Engineer: The target is the cytotoxic translational repressor of an archaeal toxin-antitoxin system: MKMLPAKVISVDELDKDFRVLRRIGLENDFETFKQAVSVEPTRLSGIVRLQGIGEEFYPVYKARKFRCKALNRGGNSGIRVIYTYNPSINEVLIIEIYYKEDKENNDMQRAKKYAIKKN

The starting nanobody is: QVQLQESGGGLVQAGGSLRLSCAASGSLSNVLTMGWYRQAPGKQRELVAAIRSEGDLSYANSVKGRFTISRDNAANTVYLQMNSLKPEDTAVYYCNVLKDPERIGFDSYWGQGTQVTVSS

The predicted pose of the binder on its target:
């Protein structure tokens, strides 16, 4: 059986997220995360679906498992990645990355802004 | 921890073939994929081909029909057969193992890379 890995792109606001997180030094860890989500966009271990997006949109996921070597807590680092997957074009869109110690929840306005309507 | 040892790179004329090998050792539990990436000068590293632990294969569109990934489970070795090589295939080729161990988080291991150069 043959699978193409998903293309992974990011929203413009992600640059601001990385500026906030710059001291943590998670760029290489993010590359590993992108590799994993590219292979398993909807079945990645450690994801949950965000509520409140609407059934007319593809699911938006929160990845709660993210190894951050600088924080040295394994997969339960407190780093969260919000993303969605467009199966029509096999593409993952990274919407947000944040540290839960900096804020309790993701930016729901951003998640809704970038949610992708089903065809 | 995983150690990866690549071999088989070199110089070849366009239209030619090469076979890369990657011997994996160390802890191979919780492997999600094994495969090959490549990086040409000035470009980002890109996936070439991968095998999932369940046997499913992935190929980049640019190599489909020309490259074949395979694995020898007994020797923990992954191969990349590269046929009909083009100058655009010139790059350093890296073996990769991606693991998803419980509680540790995703972890990616890379070989040192082997140069493949395709002359016109």
């Amino acid at each position: 059986m043959k699978m193409l890995p998903a293309k992974v792109i990011s929203v413009d606001e992600l640059d601001k997220d990385f500026r906030v997180l710059r001291r943590i030094g998670l760029e290489n860890d993010f590359e590993t995360f992108k590799q994993a989500v590219s292979v398993e966009p909807t079945r990645l271990s450690g994801i949950v679906r965000l509520q409140g997006i609407g059934e007319e949109f593809y699911p938006v996921y929160k990845a709660r498992k993210f190894r951050c070597k600088a924080l040295n807590r394994g997969g339960n680092s407190g780093i969260r990645v919000i993303y969605t997957y467009n199966p029509s074009i096999n593409e993952v869109l990274i919407i947000e990355i944040y540290y839960k110690e900096d804020k309790e929840n993701n930016d729901m306005q951003r998640a809704k802004k970038y949610a992708i309507k089903k065809n | 921890q995983v150690q990866l040892q690549e071999s088989g790179g070199g110089l070849v004329q366009a239209g030619g073939s090469l076979r890369l090998s990657c011997a994996a050792s160390g802890s191979l539990s919780n492997v999600l994929t094994m495969g090959w990436y490549r990086q040409a000068p000035g470009k980002q590293r890109e996936l070439v081909a991968a095998i999932r632990s369940e046997g499913d294969l992935s190929y980049a569109n640019s190599v489909k029909g020309r490259f074949t990934i395979s694995r020898d489970n007994a020797a923990n070795t992954v191969y990349l057969q590269m046929n009909s090589l083009k100058p655009e295939d010139t790059a350093v080729y890296y073996c990769n193992v991606l693991k998803d161990p419980e509680r540790i988080g995703f972890d990616s291991y890379w070989g040192q890379g082997t140069q493949v150069t395709v002359s016109s």

How does it sit?

Analyst: All structures and binding changes here come from computational prediction, not measurement. Numbering is sequential along each chain, not an antibody scheme. The binder's CDR3 lies across target helix residues T32, Q35 and A36 and reaches the basic K65, R67 and K69. CDR1 meets target V39 and E40, while CDR2 runs along the target's N-terminus. Framework Y37 and L47 touch target Q35 and P5, respectively.

Engineer: What does the first step, R52K/S58T/D100N, do?

Analyst: Predicted affinity is lower. K52 keeps the salt bridge to target E40 but sits near the like-charged R43. T58 trades a hydrogen bond to the target's M3 backbone for packing, and neutral N100 reduces the salt bridge with target K65 to a hydrogen bond. Any of these could contribute.

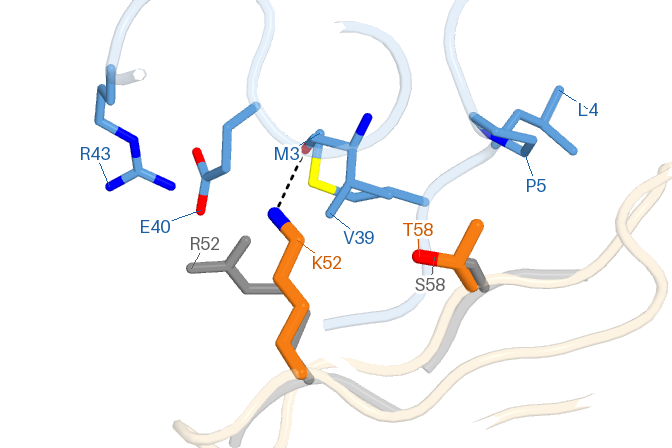
R52K and S58T near target M3, V39, E40 and R43, with old side chains gray, new ones orange and target residues blue. Only one of the repeated predictions is pictured each time, with dashes for its possible hydrogen bonds; the discussion ignores those that don't recur across predictions.

Engineer: And D56L/N96D/I104V?

Analyst: Predicted affinity is much lower, with no reliable placement of the binder. Originally D56 packs on target M1, N96 hydrogen-bonds to target Q35, and I104 rests on target R67. Burying a charge at 96 may be costly.

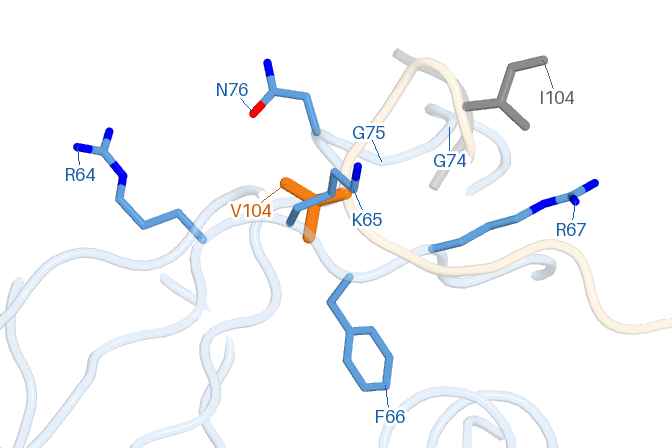
I104V, laid onto the earlier pose, near target R67 and G75.

Engineer: What about L32H/L57Q/S58D?

Analyst: That lowers predicted affinity. H32 adds a hydrogen bond to target E40, but Q57 loses the backbone pairing with target M1 and M3, and D58 only grazes M3. The CDR2 losses may outweigh the gain.

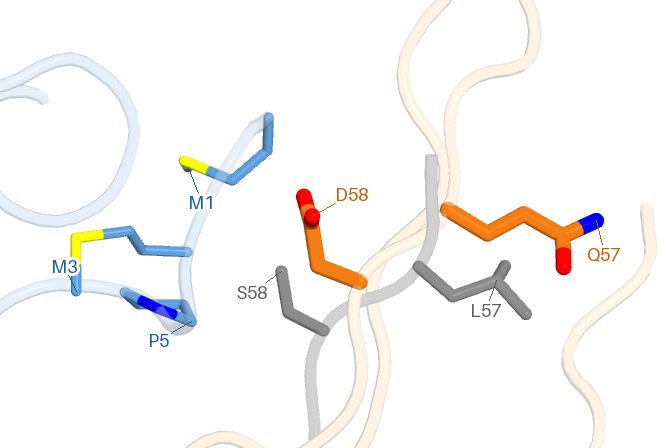
S58D and L57Q beside target M1, M3 and P5.

Engineer: How does R52E/D100T/P101L fare?

Analyst: Far lower in predicted affinity, and the pose is uncertain. E52 would put an acid where arginine pairs with target E40, and T100 cannot form a salt bridge with target K65. P101 had little contact to lose.

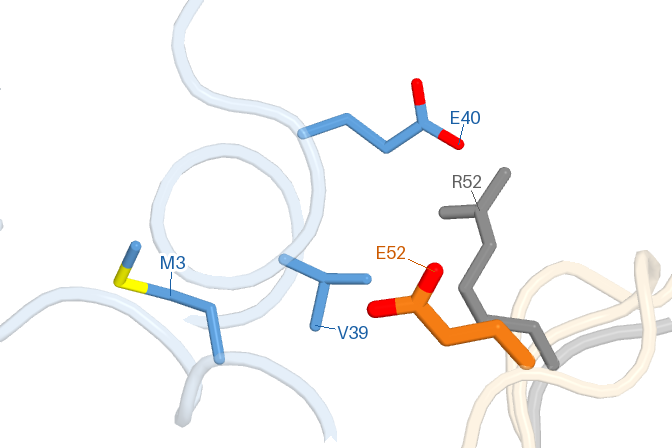
R52E near target M3, V39 and E40.

Engineer: Next is L32K/G105N/F106L.

Analyst: Predicted affinity falls sharply, leaving no dependable pose. The mutations replace L32's packing on target E40, a flexible glycine in CDR3, and the ring that rests on target A36 and L44. Leucine may fill that hydrophobic site less well.

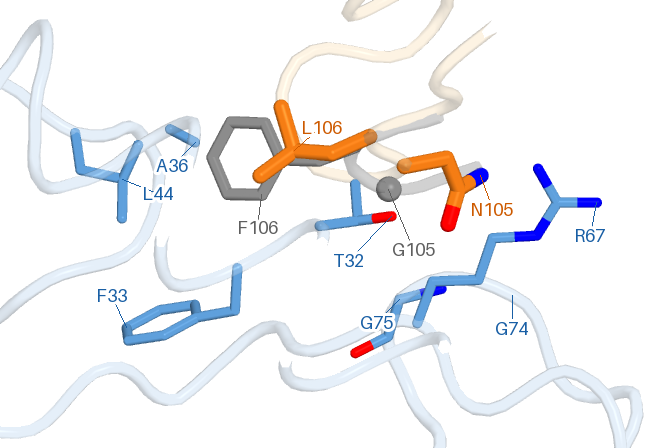
F106L and G105N near target A36, L44, R67 and G75.

Engineer: And N96L/F106A/S108L?

Analyst: Much lower predicted affinity. The binder shifts, and A106 hardly reaches target A36 and L44. L108 packs on the helix, but binder positions 37, 96 and 108 all lose their hydrogen bonds to target Q35. New contacts with target E40 and R43 apparently cannot compensate.

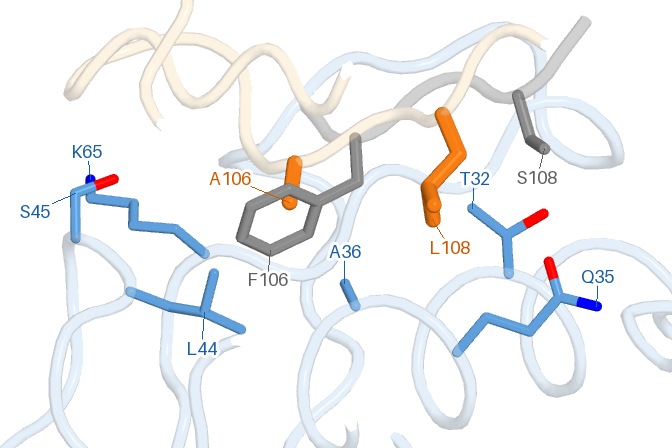
F106A and S108L near target T32, Q35, A36 and L44.

Engineer: What happens with G105N/D107E/S108E?

Analyst: Predicted affinity is far lower, and the complex is poorly defined. E107 retains the charge that pairs with target R67 and K69. I would sooner suspect restricting the loop at 105, or replacing the small serine bonded to target Q35.

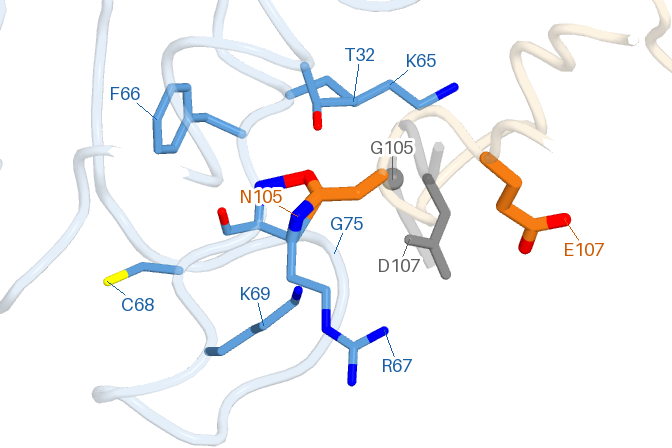
G105N and D107E near target K65, R67 and K69.

Engineer: L57I/L98F/F106R?

Analyst: A large drop in predicted affinity, without a trustworthy pose. I57 adds branching beside a backbone pairing, F98 may crowd target Q35 and A36, and R106 brings a charge to the hydrophobic site at target L44.

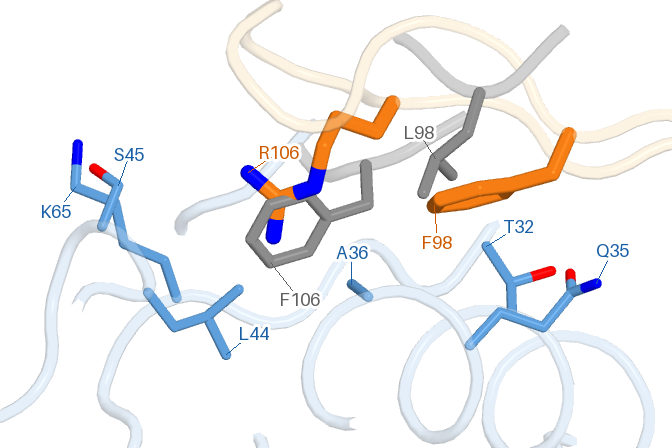
F106R and L98F near target Q35, A36 and L44.

Engineer: Where does R103S/D107Q/S108Q land?

Analyst: Below the working design in predicted affinity. S103 keeps the backbone bond to target G75, which needs no particular side chain. Q107 still touches target R67 but forfeits both salt bridges, and Q108 bonds to target T32 instead of Q35.

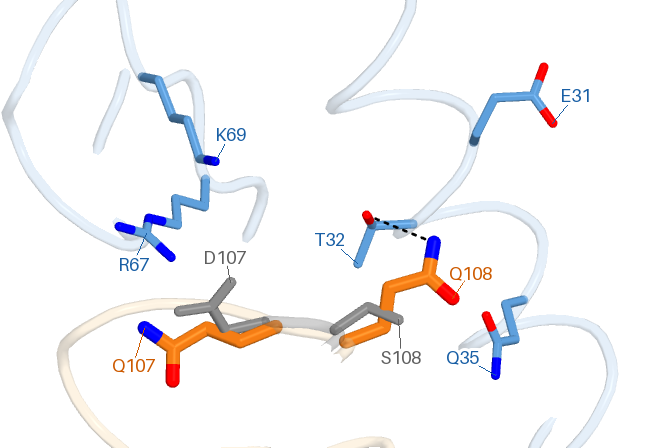
S108Q and D107Q near target T32, Q35, R67 and K69.

Engineer: And D56M/S58L/L98S?

Analyst: Predicted affinity is much lower, and no convincing arrangement emerges. M56 replaces the aspartate on target M1, L58 lacks the hydroxyl that bonds to target M3, and S98 offers little hydrophobic surface to the helix.

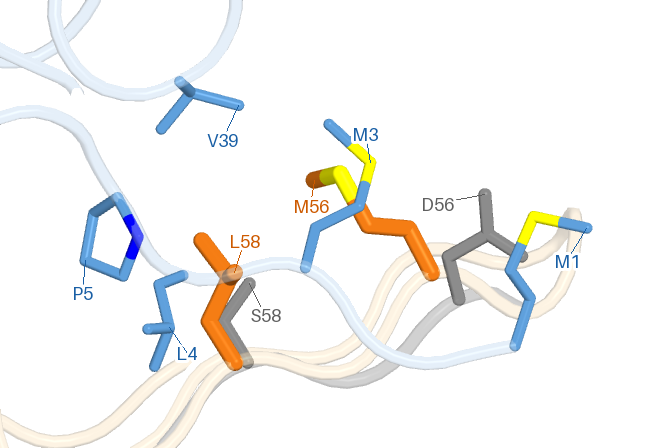
S58L and D56M, laid onto the earlier pose, near target M1, M3 and P5.

Engineer: What about T33A/L98P/D100E?

Analyst: Predicted affinity drops steeply, with the placement unresolved. A33 has less reach toward target V39, and E100 lengthens the acid fitted between target S45 and K65. P98 removes leucine's packing and may distort the base of CDR3.

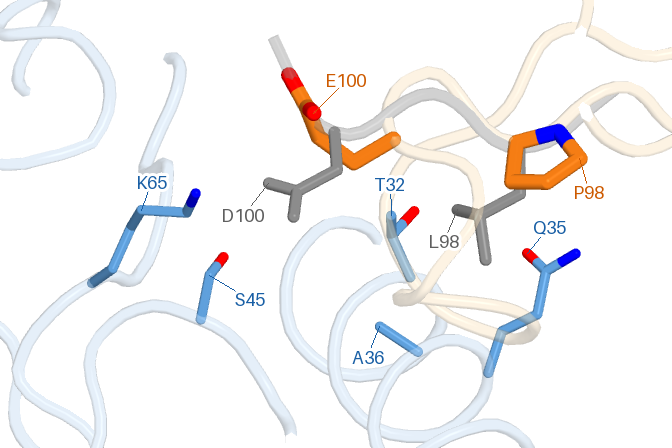
L98P and D100E, laid onto the earlier pose, near target Q35, A36, S45 and K65.

Engineer: How does D56F/S58K/R103K compare?

Analyst: Its predicted affinity is lower. K103 preserves the backbone bond to target G75, so CDR2 is the likelier cause. F56 loses hold of target M1, and K58 moves its hydrogen bond from the backbone of target M3 to that of V39.

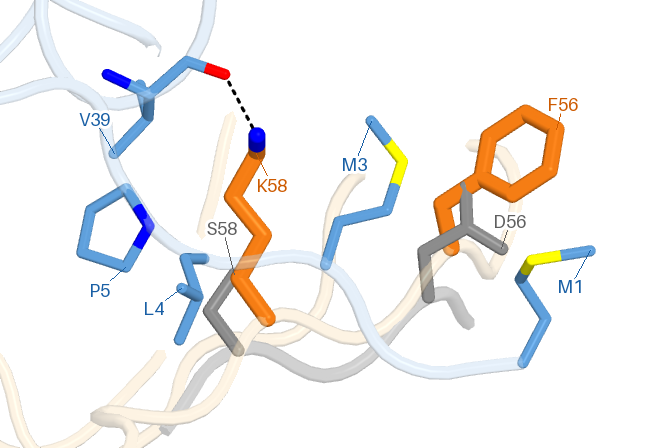
S58K and D56F near target M1, M3 and V39.

Engineer: Then D56S/D100T/S108A?

Analyst: Far lower predicted affinity, with no clear binding mode. S56 shortens the side chain on target M1, T100 removes the charge facing target K65, and A108 cannot hydrogen-bond through its side chain to target Q35.

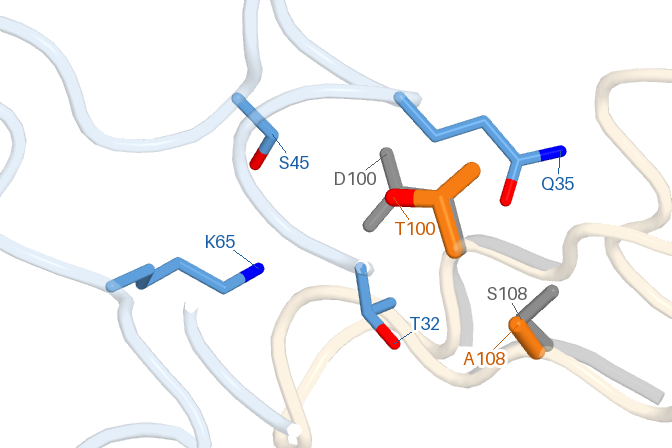
S108A and D100T near target Q35, S45 and K65.

Engineer: What does R52Y/L57T/D107E do?

Analyst: Predicted affinity is higher, and this becomes the working design. Y52 gives up the salt bridge with target E40 and packs on K2 and V39, while binder E54 and D56 also engage K2. T57 loses the backbone pairing, and E107 keeps only the bridge to target R67. The new grip around K2 may repay those losses.

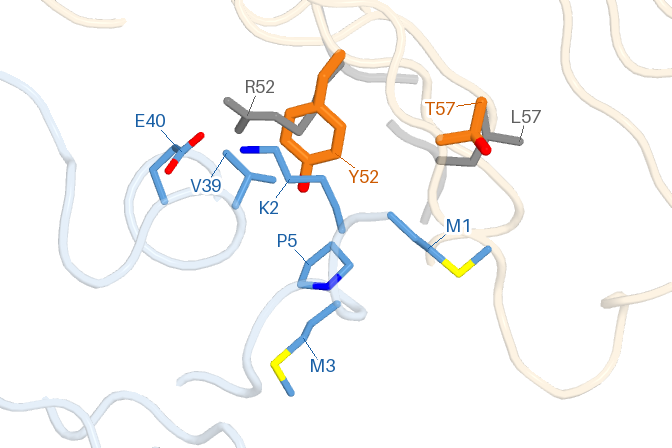
R52Y and L57T near target K2, M3, V39 and E40.

Engineer: On that design, T33M/E54R/I104Y?

Analyst: Predicted affinity is much higher, so all three carry forward. T33 no longer held a steady contact, whereas the longer, hydrophobic M33 packs on target V39. Binder F106 gains target F33, and binder P101 gains a backbone bond to target K65. Yet R54 loses the bridge to target K2, and Y104 merely brushes target R67 and G75, so contacts only partly explain the gain.

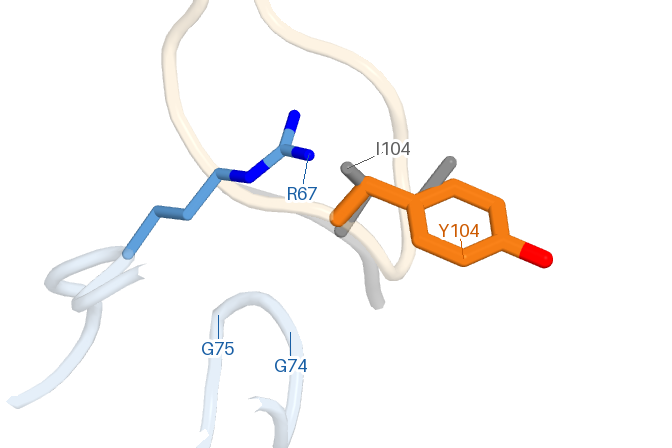
I104Y beside target R67, G74 and G75.

Engineer: And S58W/E107T/S108Q?

Analyst: Much lower in predicted affinity, with a doubtful pose. Bulky tryptophan replaces a serine bonded to the backbone of target K2 and M3. T107 removes the charge facing target R67, and Q108 may be too long to keep the bond to target Q35.

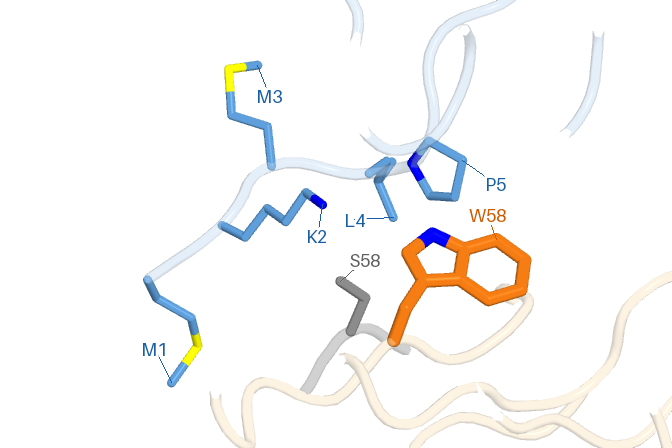
S58W beside target K2, M3, L4 and P5.

Engineer: What about L98G/F106Y/S108G?

Analyst: Predicted affinity is far lower, and the binder finds no settled position. The glycines remove packing on the target helix and a hydrogen bond to its Q35. Y106 adds a hydroxyl that may sit poorly among target F33, A36 and L44.

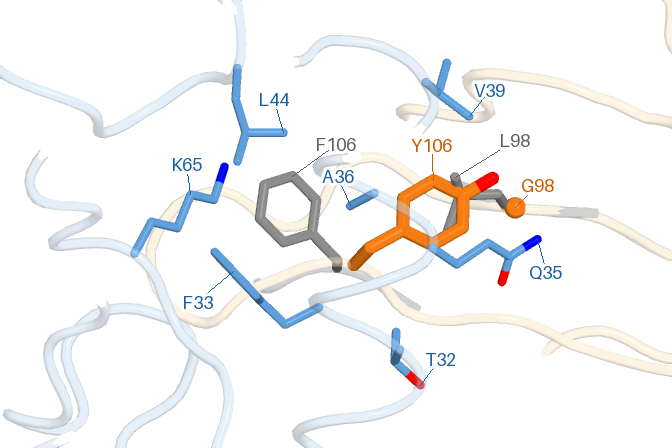
F106Y and L98G, laid onto the earlier pose, near target F33, A36, V39 and L44.

Engineer: And S53G/P101E/E102G?

Analyst: This raises predicted affinity and becomes the working design. Neither G53 nor E101 holds a steady contact, but G102 takes over P101's backbone bond to target K65. Binder E107 gains a bridge to target K69, binder F106 trades target F33 for S45, and binder D100 loses its bond to S45. A more flexible loop may seat better, though no mutation is isolated.

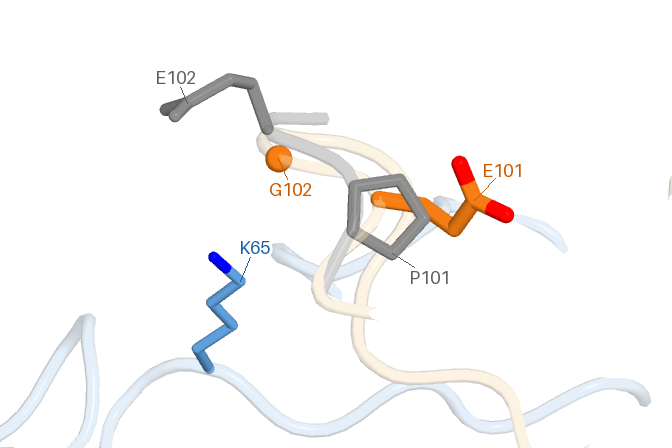
E102G and P101E beside target K65.

Engineer: Which design is best overall?

Analyst: That one, with a confidently modelled interface and far higher predicted affinity than the start. It carries T33M/R52Y/S53G/E54R/L57T/P101E/E102G/I104Y/D107E: QVQLQESGGGLVQAGGSLRLSCAASGSLSNVLMMGWYRQAPGKQRELVAAIYGRGDTSYANSVKGRFTISRDNAANTVYLQMNSLKPEDTAVYYCNVLKDEGRYGFESYWGQGTQVTVSS

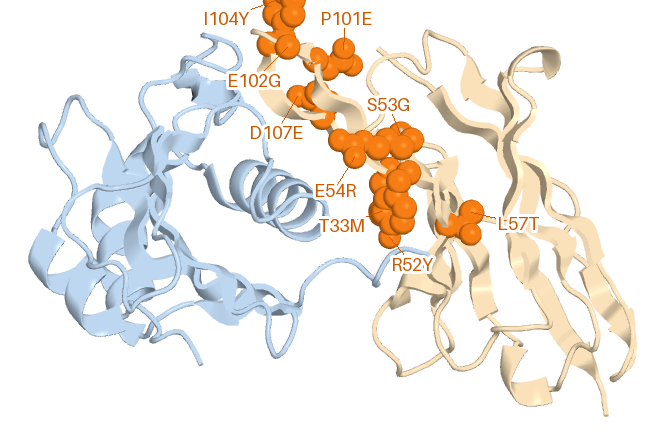
The final complex, target pale blue and binder pale orange, with side chains that differ from the start as orange spheres.

Engineer: So what does this target want from a binder?

Analyst: Mutations always come in groups, so single-position lessons are inferences. The predictions favor hydrophobic cover for the target helix and its surroundings: binder L98 on Q35, A36 and V39, F106 on A36 and L44, and M33 and Y52 on V39. They favor hydrogen bonds to target Q35 from binder Y37, N96 and S108. The target's basic patch suits acids, with binder D100 facing K65, and aspartate or glutamate at 107 facing R67 and K69. The CDR3 tip binds mainly through its backbone and accepts varied side chains, while binder D56 and the small S58 suit the target's N-terminus.

The predictions argue against neutralizing 100 or 107, adding bulk at 58, or placing an acid at 52. Every variant that replaces N96, L98, G105 or F106 has far lower predicted affinity, so those are best retained.